How does a small helical protein grip a surface where exposed backbone, charged side chains and hydrophobic patches lie side by side? That was the problem posed by this site on the multiple antibiotic resistance protein MarR from Mycobacteriales.

The target's sequence was: MSTKCARLDDVVRWLSDDEQQTWQAYIRIRQRMDAAIAAGLARDGLSLADYDLLVPLSAAPGGRMRAKELGAEVCWEKSRLSKHLARMAARGLVERRPSPEDARGIVVELTPAGRAVLERAAPNHVELVRSLFIDPMSPEQARALRELADRVVPEAEEATDLAASCDEDDSSRAAS

The starting minibinder, 64 residues long, was: MLEEYIKEYGLSEKQAKKVRKRYKKNVKEIRKQAKEFGESEEEMQQYIEENAYALAFYEKVGRV

The predicted pose of the binder on its target:
């Protein structure tokens, strides 16, 4: 049961019909691409969640990350991450071990099997993105999308640059 | 090794800078891990190569 409130109309700047269509097109593209990518990964025996965890893990030194760091990297809460890692470990994609430096901490390590599956799946993923997303776009549409990404979320890029600055401090300590 | 992957995958200057910083930090950690886990020089070099590949390739293609 909704109560109509004229005050909502007075305060809220509703999207115009054209603006709503634009927003819905973005949502539709995102949902359709996620579904297609998930279907493609499933052919390689991976879920989208598996892929999201395997990529940062593969890029970590030694294929190892503390679970806390992995969760922060992918923005997952602890319980979701813990449950999913258990499922991946049962499938032989990762291993979980006590941290050598902190017995209470958990280190997630990419197994050779997990790396092999990821390395096979990633080129197939690139081919899917090319065929479903890149090839249908005109050069003008592709350029506009890149320009939009730079404008819509400039704070995300600034946050990334700040993280890189912290890494530079570690690099300068090494005097390279 | 890393520079070869950067060239092979056509990373932009911005991408290459990001990857080089991460790689430098990661190599230090891989060497520390080799001591902690008693890994051979050959095992350590394999991890270094795998890291160079992963950083360059996934920086190029993104997460998903």
């Amino acid at each position: 049961m909704s109560t109509k409130c004229a005050r909502l109309d007075d305060v809220v700047r509703w999207l115009s019909d054209d603006e709503q269509q634009t927003w819905q097109a973005y949502i539709r593209i995102r949902q359709r691409m996620d579904a297609a990518i998930a279907a493609g990964l499933a052919r390689d025996g991976l879920s989208l969640a598996d892929y999201d965890l395997l990529v940062p893990l593969s890029a970590a030194p030694g294929g190892r990350m503390r679970a806390k760091e992995l969760g922060a990297e992918v923005c997952w809460e602890k319980s979701r991450l813990s449950k999913h890692l258990a499922r991946m470990a049962a499938r032989g994609l990762v291993e979980r071990r006590p941290s050598p430096e902190d017995a209470r901490g958990i280190v997630v390590e990419l197994t050779p099997a997990g790396r092999a599956v990821l390395e096979r799946a990633a080129p197939n993923h690139v081919e899917l993105v090319r065929s479903l997303f890149i090839d249908p776009m005109s050069p003008e549409q592709a350029r506009a999308l890149r320009e939009l990404a730079d404008r819509v979320v400039p704070e995300a890029e600034e946050a990334t640059d700040l993280a890189a600055s912290c890494d530079e401090d570690d690099s300068s300590r090494a005097a390279s | 090794m890393l520079e070869e992957y950067i060239k092979e995958y056509g990373l932009s200057e911005k991408q290459a800078k990001k990857v080089r910083k991460r790689y430098k930090k990661n190599v230090k950690e891989i060497r520390k891990q080799a001591k902690e886990f008693g890994e051979s020089e050959e095992e350590m070099q394999q991890y270094i190569e795998e890291n160079a590949y992963a950083l360059a390739f996934y920086e190029k293609v993104g997460r998903v």

All the structures and binding outcomes here were computed, and none was measured in an experiment. A script made replacements in the binder, always working from the best design so far, which I'll call the current lead.

The first variant combined p.Tyr47Lys and p.Asn51Ala. Tyr47 had rested on target Gly62 and hydrogen-bonded to target Arg64, while Asn51 bonded to the target backbone at Ala59 and Ala60. Against the starting design, predicted binding was far better, and both replacements were carried forward. Lys47 hydrogen-bonded to the backbone of target Gly62 and formed a salt bridge with target Glu109, despite the positive Arg64 nearby. Ala51 made no lasting contact, and the binder shifted its seating. Either the new charge pair or the room left by alanine could have driven the gain.

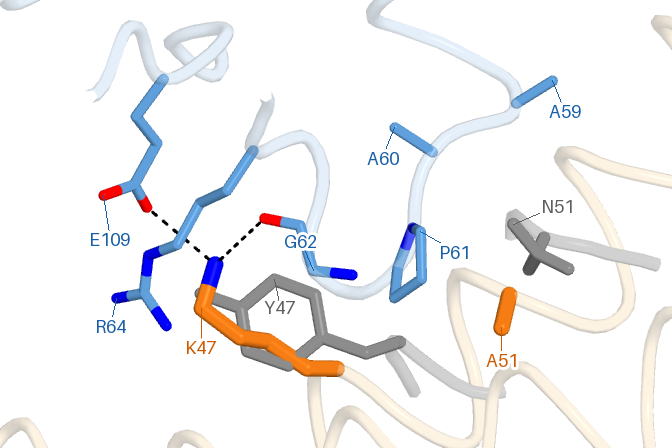
The replacements p.Tyr47Lys and p.Asn51Ala, old side chains gray and new ones orange, with target Ala59 to Gly62, Arg64 and Glu109 in blue. In every panel, a dashed line is a polar contact in that particular model; a bond that most other predictions lack is treated as absent in the text.

Next came p.Glu29Leu and p.Phe37Ile, in the binder's second helix. Glu29 had touched target Pro61, and Phe37 lay against target Arg64, Arg97 and Pro100. Once these were in the sequence, predicted affinity was much lower. Leu29 kept the proline contact, but Ile37 only grazed target Arg64. A flat ring can lie along arginine and proline side chains, which a short, branched one probably could not match.

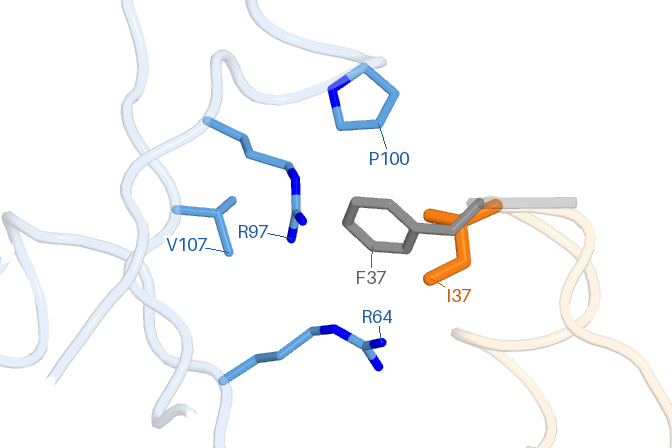
The p.Phe37Ile replacement beside target Arg64, Arg97, Pro100 and Val107.

Another variant joined p.Asn26Met, p.Ala54Tyr and p.Phe57Met. Asn26 had hydrogen-bonded to the backbone of target Ala59, Ala54 skimmed target Ser58 and Arg115, and Phe57 covered target Leu118, Glu119 and Ala122. Applied to the current lead, these yielded a far looser predicted binder. Tyr54 gained a hydrogen bond to target Glu119, but Met26 lost the backbone bond and Met57 found no stable partner. Those losses apparently outweighed the gain.

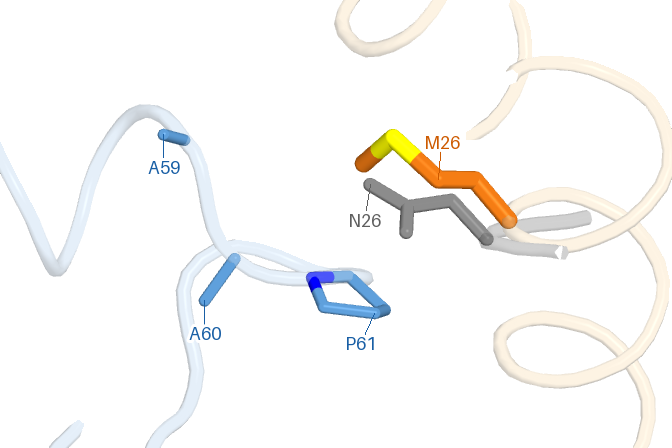
The p.Asn26Met replacement beside target Ala59, Ala60 and Pro61.

Then came p.Glu29Val, p.Glu39Ser and p.Lys47Arg. Glu29 had touched target Pro61, while Glu39 and Lys47 formed salt bridges with target Arg64 and Glu109, respectively. The prediction placed this variant far below the current lead. Val29 and Arg47 kept those partners, but Ser39 lost its bridge, and Arg47 now pressed against target Arg64. Crowding positive charges while removing a compensating acid may have been the cost.

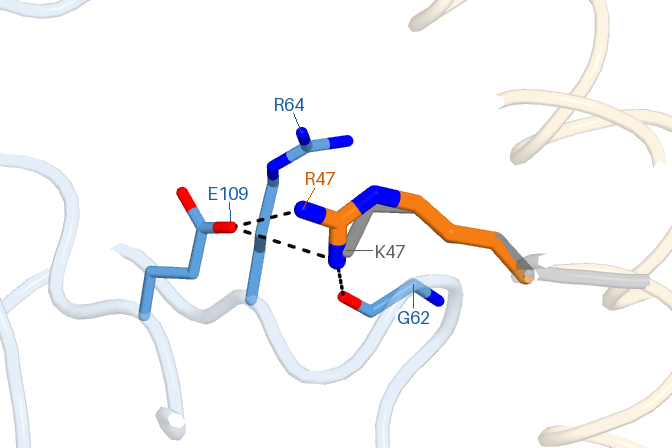
The p.Lys47Arg replacement with target Gly62, Arg64 and Glu109, the old binder overlaid on the new pose.

The next set was p.Glu39Asp, p.Tyr53His and p.Phe57Tyr. Glu39 had paired with target Arg64, Tyr53 hydrogen-bonded to target Glu119, and Phe57 covered target Leu118, Glu119 and Ala122. In this variant, the modelled interaction was weakened. Asp39 and His53 preserved their predecessors' contacts. Tyr57 hydrogen-bonded to target Tyr51 but retained only Ala122 of its former patch, perhaps trading useful packing for a polar bond.

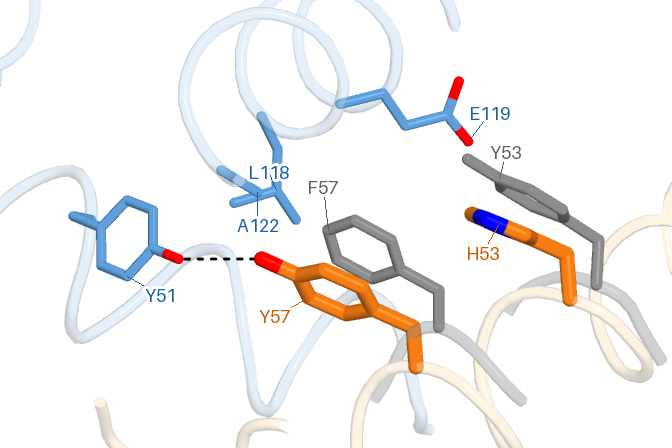
The replacements p.Phe57Tyr and p.Tyr53His with target Tyr51, Leu118, Glu119 and Ala122.

Another variant carried p.Arg22Phe, p.Glu36Asp and p.Ala54Leu. Arg22 had bonded to the backbone of target Ala59, Glu36 touched target Pro100 near Glu101, and Ala54 skimmed target Ser58 and Arg115. Against the current lead, predicted binding was far worse. Asp36 kept the same neighbours and Leu54 reached target Arg115, but Phe22 had no lasting contact, and binder Asn26 also lost its bond to Ala59. Losing both backbone bonds was a plausible cause.

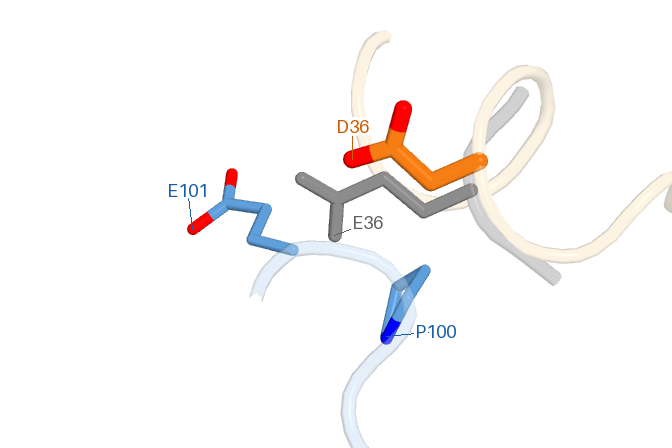
The p.Glu36Asp replacement with target Pro100 and Glu101, the old binder overlaid on the new pose.

Three aromatics changed together in p.Phe37Lys, p.Tyr53Lys and p.Tyr58Asn. Phe37 had occupied the target's arginine and proline patch, Tyr53 bonded to target Glu119, and Tyr58 lay on target Val55 and Ala59. With these in the sequence, expected affinity fell sharply. The binder could not be placed reliably, so its new contacts were unknown, though losing so much nonpolar surface probably mattered.

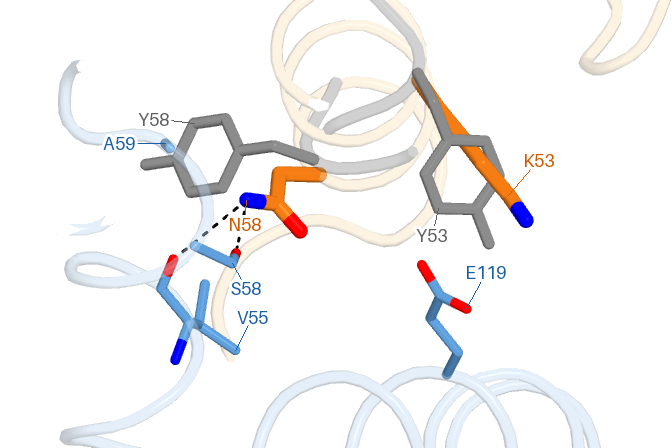
The replacements p.Tyr58Asn and p.Tyr53Lys with target Val55, Ser58, Ala59 and Glu119.

Next were p.Lys47Leu and p.Val64Asn. Lys47 had engaged target Gly62 and Glu109, while the binder's terminal Val64 nestled against target Val126 and Val129, its backbone bonded to target His125. The pair yielded a much looser predicted binder, with no trustworthy placement. Leucine cannot form a salt bridge and asparagine suits a valine patch poorly, so either might have been responsible.

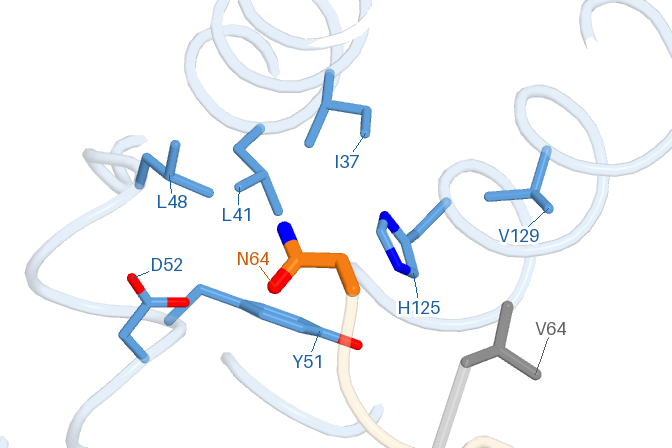
The p.Val64Asn replacement near target Leu48, Tyr51, His125 and Val129, the variant overlaid on the earlier design's pose.

The pair p.Phe37Thr and p.Phe57Arg replaced the rings lying around target Pro100 and target Ala122, respectively. The calculation put this variant far below the current lead. Its position was again too uncertain for contacts to explain the result, though neither new side chain offered a comparable hydrophobic face.

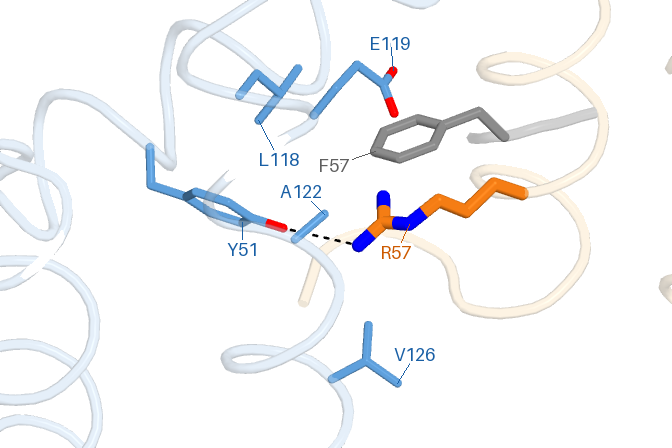
The p.Phe57Arg replacement with target Tyr51, Leu118, Glu119, Ala122 and Val126.

Then came p.Glu39Asp, p.Glu50Asp and p.Gly62Leu. Glu39 had paired with target Arg64, Glu50 had no regular partner, and the binder's Gly62 only brushed target Val55. In this variant, the predicted interaction was strengthened, and all three replacements entered the current lead. Asp39 kept the salt bridge, Asp50 stayed unengaged, and Leu62 settled onto target Val55 and Leu118. Elsewhere, binder Phe37 reached target Val107. The leucine's added hydrophobic coverage seemed the likeliest explanation, although it was not tested alone.

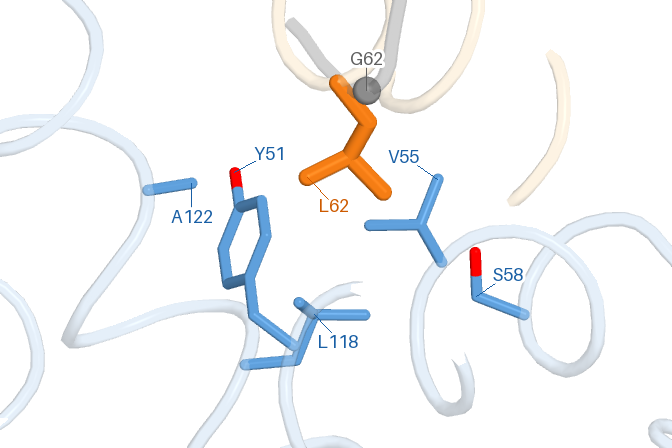
The p.Gly62Leu replacement with target Tyr51, Val55, Ser58, Leu118 and Ala122.

That design received p.Phe37Met and p.Lys47Asn. Phe37 had covered target Arg64, Arg97, Pro100 and Val107, and Lys47 bonded to target Gly62 and Glu109. Compared with the current lead, computed binding was far worse. Met37 retained only target Arg64 and Pro100, while Asn47 touched target Gly62 without either polar bond. Methionine probably lacked the breadth, and asparagine the reach and charge.

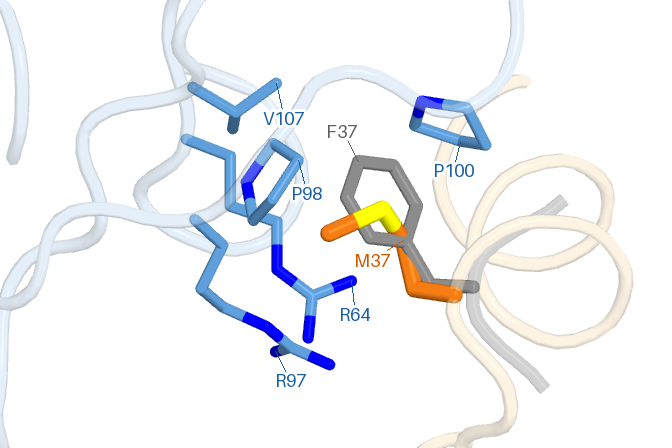
The p.Phe37Met replacement beside target Arg64, Arg97, Pro100 and Val107.

Another variant combined p.Glu29Gln, p.Phe37Asp and p.Ala54Glu. Glu29 had touched target Pro61, Phe37 covered its usual patch, and Ala54 skimmed target Ser58 and Arg115. Once these were in place, predicted affinity was much lower. Gln29 kept its contact, and Asp37 and Glu54 formed salt bridges with target Arg64 and Arg115, respectively. But the ring's packing vanished, as did binder Gln33's hydrogen bond to target Arg64. Charge pairs must compete with water, and these apparently did not repay the losses.

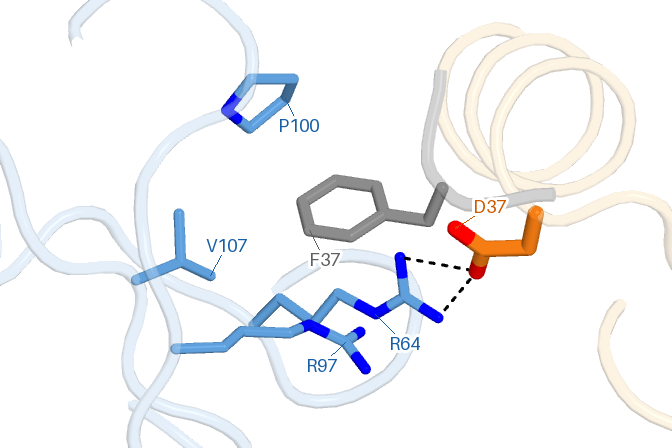
The p.Phe37Asp replacement beside target Arg64, Arg97, Pro100 and Val107.

Next came p.Glu36Asp, p.Phe37Trp and p.Phe57Val. Glu36 and Phe37 had shared target Pro100, while Phe57 lay on target Glu119 and Ala122. Together they yielded a far looser binder in the prediction. Trp37 kept the whole phenylalanine patch and added target Ser99, but Asp36 left the proline and Val57 made no lasting contact. Binder Arg22, Lys47 and Val64 also lost hydrogen bonds. The shorter side chains may have been to blame, or the larger ring may have disturbed the fit.

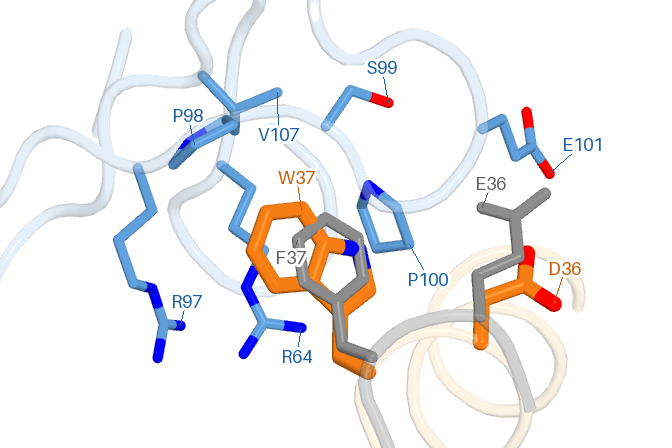
The replacements p.Phe37Trp and p.Glu36Asp with target Arg64, Arg97 to Glu101, and Val107.

The following variant carried p.Phe57Asp and p.Val64His. Phe57 had rested on target Glu119 and Ala122, and Val64 on target His125, Val126 and Val129. The prediction placed it far beneath the current lead. Neither new residue held a contact. Asp57 may have been repelled by target Glu119, and histidine was probably too polar or bulky for the valine's seat.

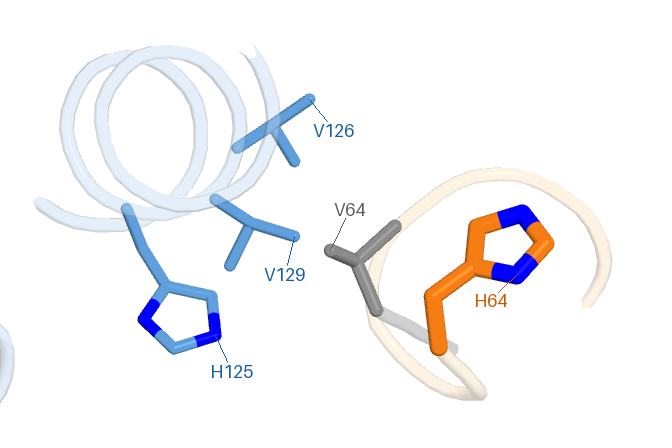
The p.Val64His replacement beside target His125, Val126 and Val129.

Then came p.Gln33Leu and p.Tyr58Ile. Gln33 had hydrogen-bonded to target Arg64 and the backbone of target Pro61, while Tyr58 covered target Val55 and Ala59. Here the modelled interaction was greatly weakened. Leu33 still touched target Arg64 but made neither bond, and Ile58 contacted target Glu119 in place of the old patch. Greater hydrophobicity apparently could not substitute for well-placed polar groups and a matching shape.

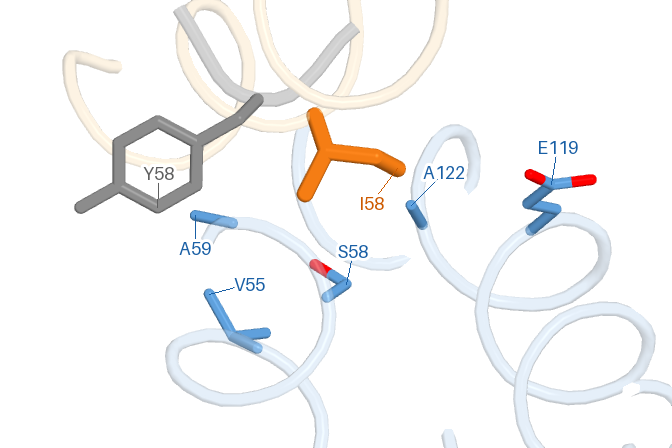
The p.Tyr58Ile replacement with target Val55, Ser58, Ala59, Glu119 and Ala122.

Another variant joined p.Lys47Tyr with the reversions p.Asp39Glu and p.Leu62Gly. Lys47 had engaged target Gly62 and Glu109, Asp39 paired with target Arg64, and Leu62 covered target Val55 and Leu118. Against the current lead, predicted binding was far worse. Glu39 kept its bridge, and Tyr47 hydrogen-bonded to target Arg64 and Glu109, but the restored glycine scarcely reached target Val55. Losing the lysine's charge and the leucine's packing could both have contributed.

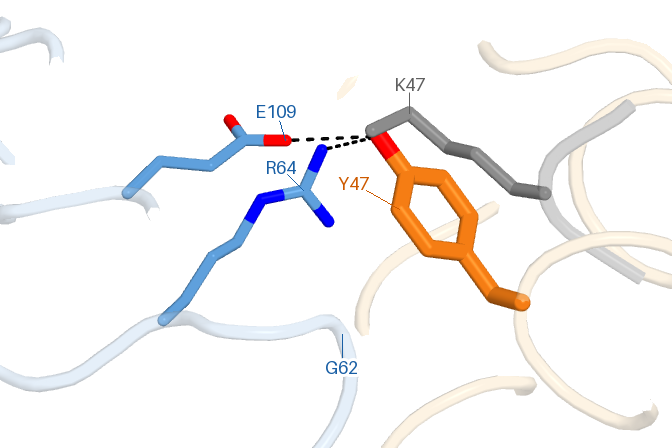
The p.Lys47Tyr replacement beside target Gly62, Arg64 and Glu109.

The pair p.Phe37Leu and p.Lys47Ser changed the ring on the target's arginine and proline patch and the lysine paired with target Glu109. With both in the sequence, expected affinity was much lower. Leu37 only grazed target Arg64, Ser47 had no stable partner, and binder Asp39 lost its salt bridge. Both new side chains were probably too small for these surfaces.

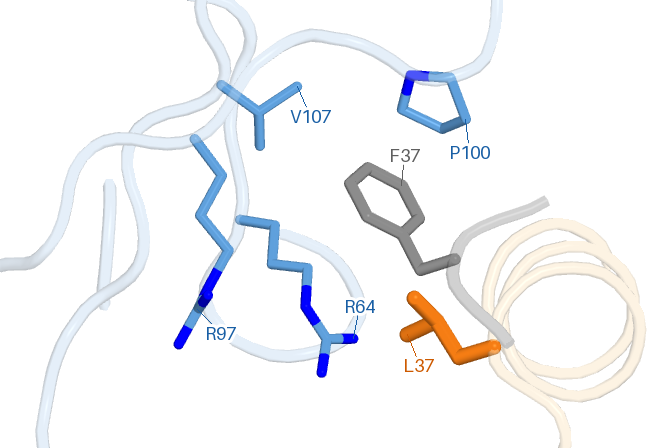
The p.Phe37Leu replacement beside target Arg64, Arg97, Pro100 and Val107.

The best design overall therefore carried p.Glu39Asp, p.Tyr47Lys, p.Glu50Asp, p.Asn51Ala and p.Gly62Leu. It was predicted to bind far better than the start, with a confidently modelled interface.

Its sequence was: MLEEYIKEYGLSEKQAKKVRKRYKKNVKEIRKQAKEFGDSEEEMQQKIEDAAYALAFYEKVLRV

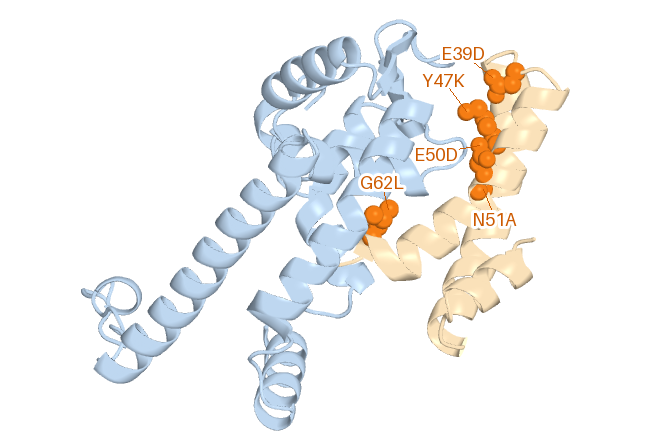
The final complex, target pale blue and binder pale orange, with side chains that differ from the start as orange spheres.

So what did this target want? Around its loops and strands, the predictions favored phenylalanine at binder position 37, spread across target Arg64, Arg97, Pro100 and Val107. They favored lysine at 47, reaching target Glu109 and the Gly62 backbone, alongside a small residue at 51 and an acid at 39 facing target Arg64. Binder Arg22, Asn26 and Gln33 supplied hydrogen bonds to exposed target backbone.

Along the target's helices, the predictions favored hydrophobic coverage: binder Phe57 on target Ala122, Tyr58 on target Val55 and Ala59, Leu62 on target Val55 and Leu118, and Val64 on target Val126 and Val129.

Because replacements always came in groups, each preference remained an inference. Taken together, the predictions argued against shrinking or charging the interface rings, making the terminal valine polar, stripping away the lysine's charge or the hydrogen bonds to backbone, and giving up broad packing for new salt bridges.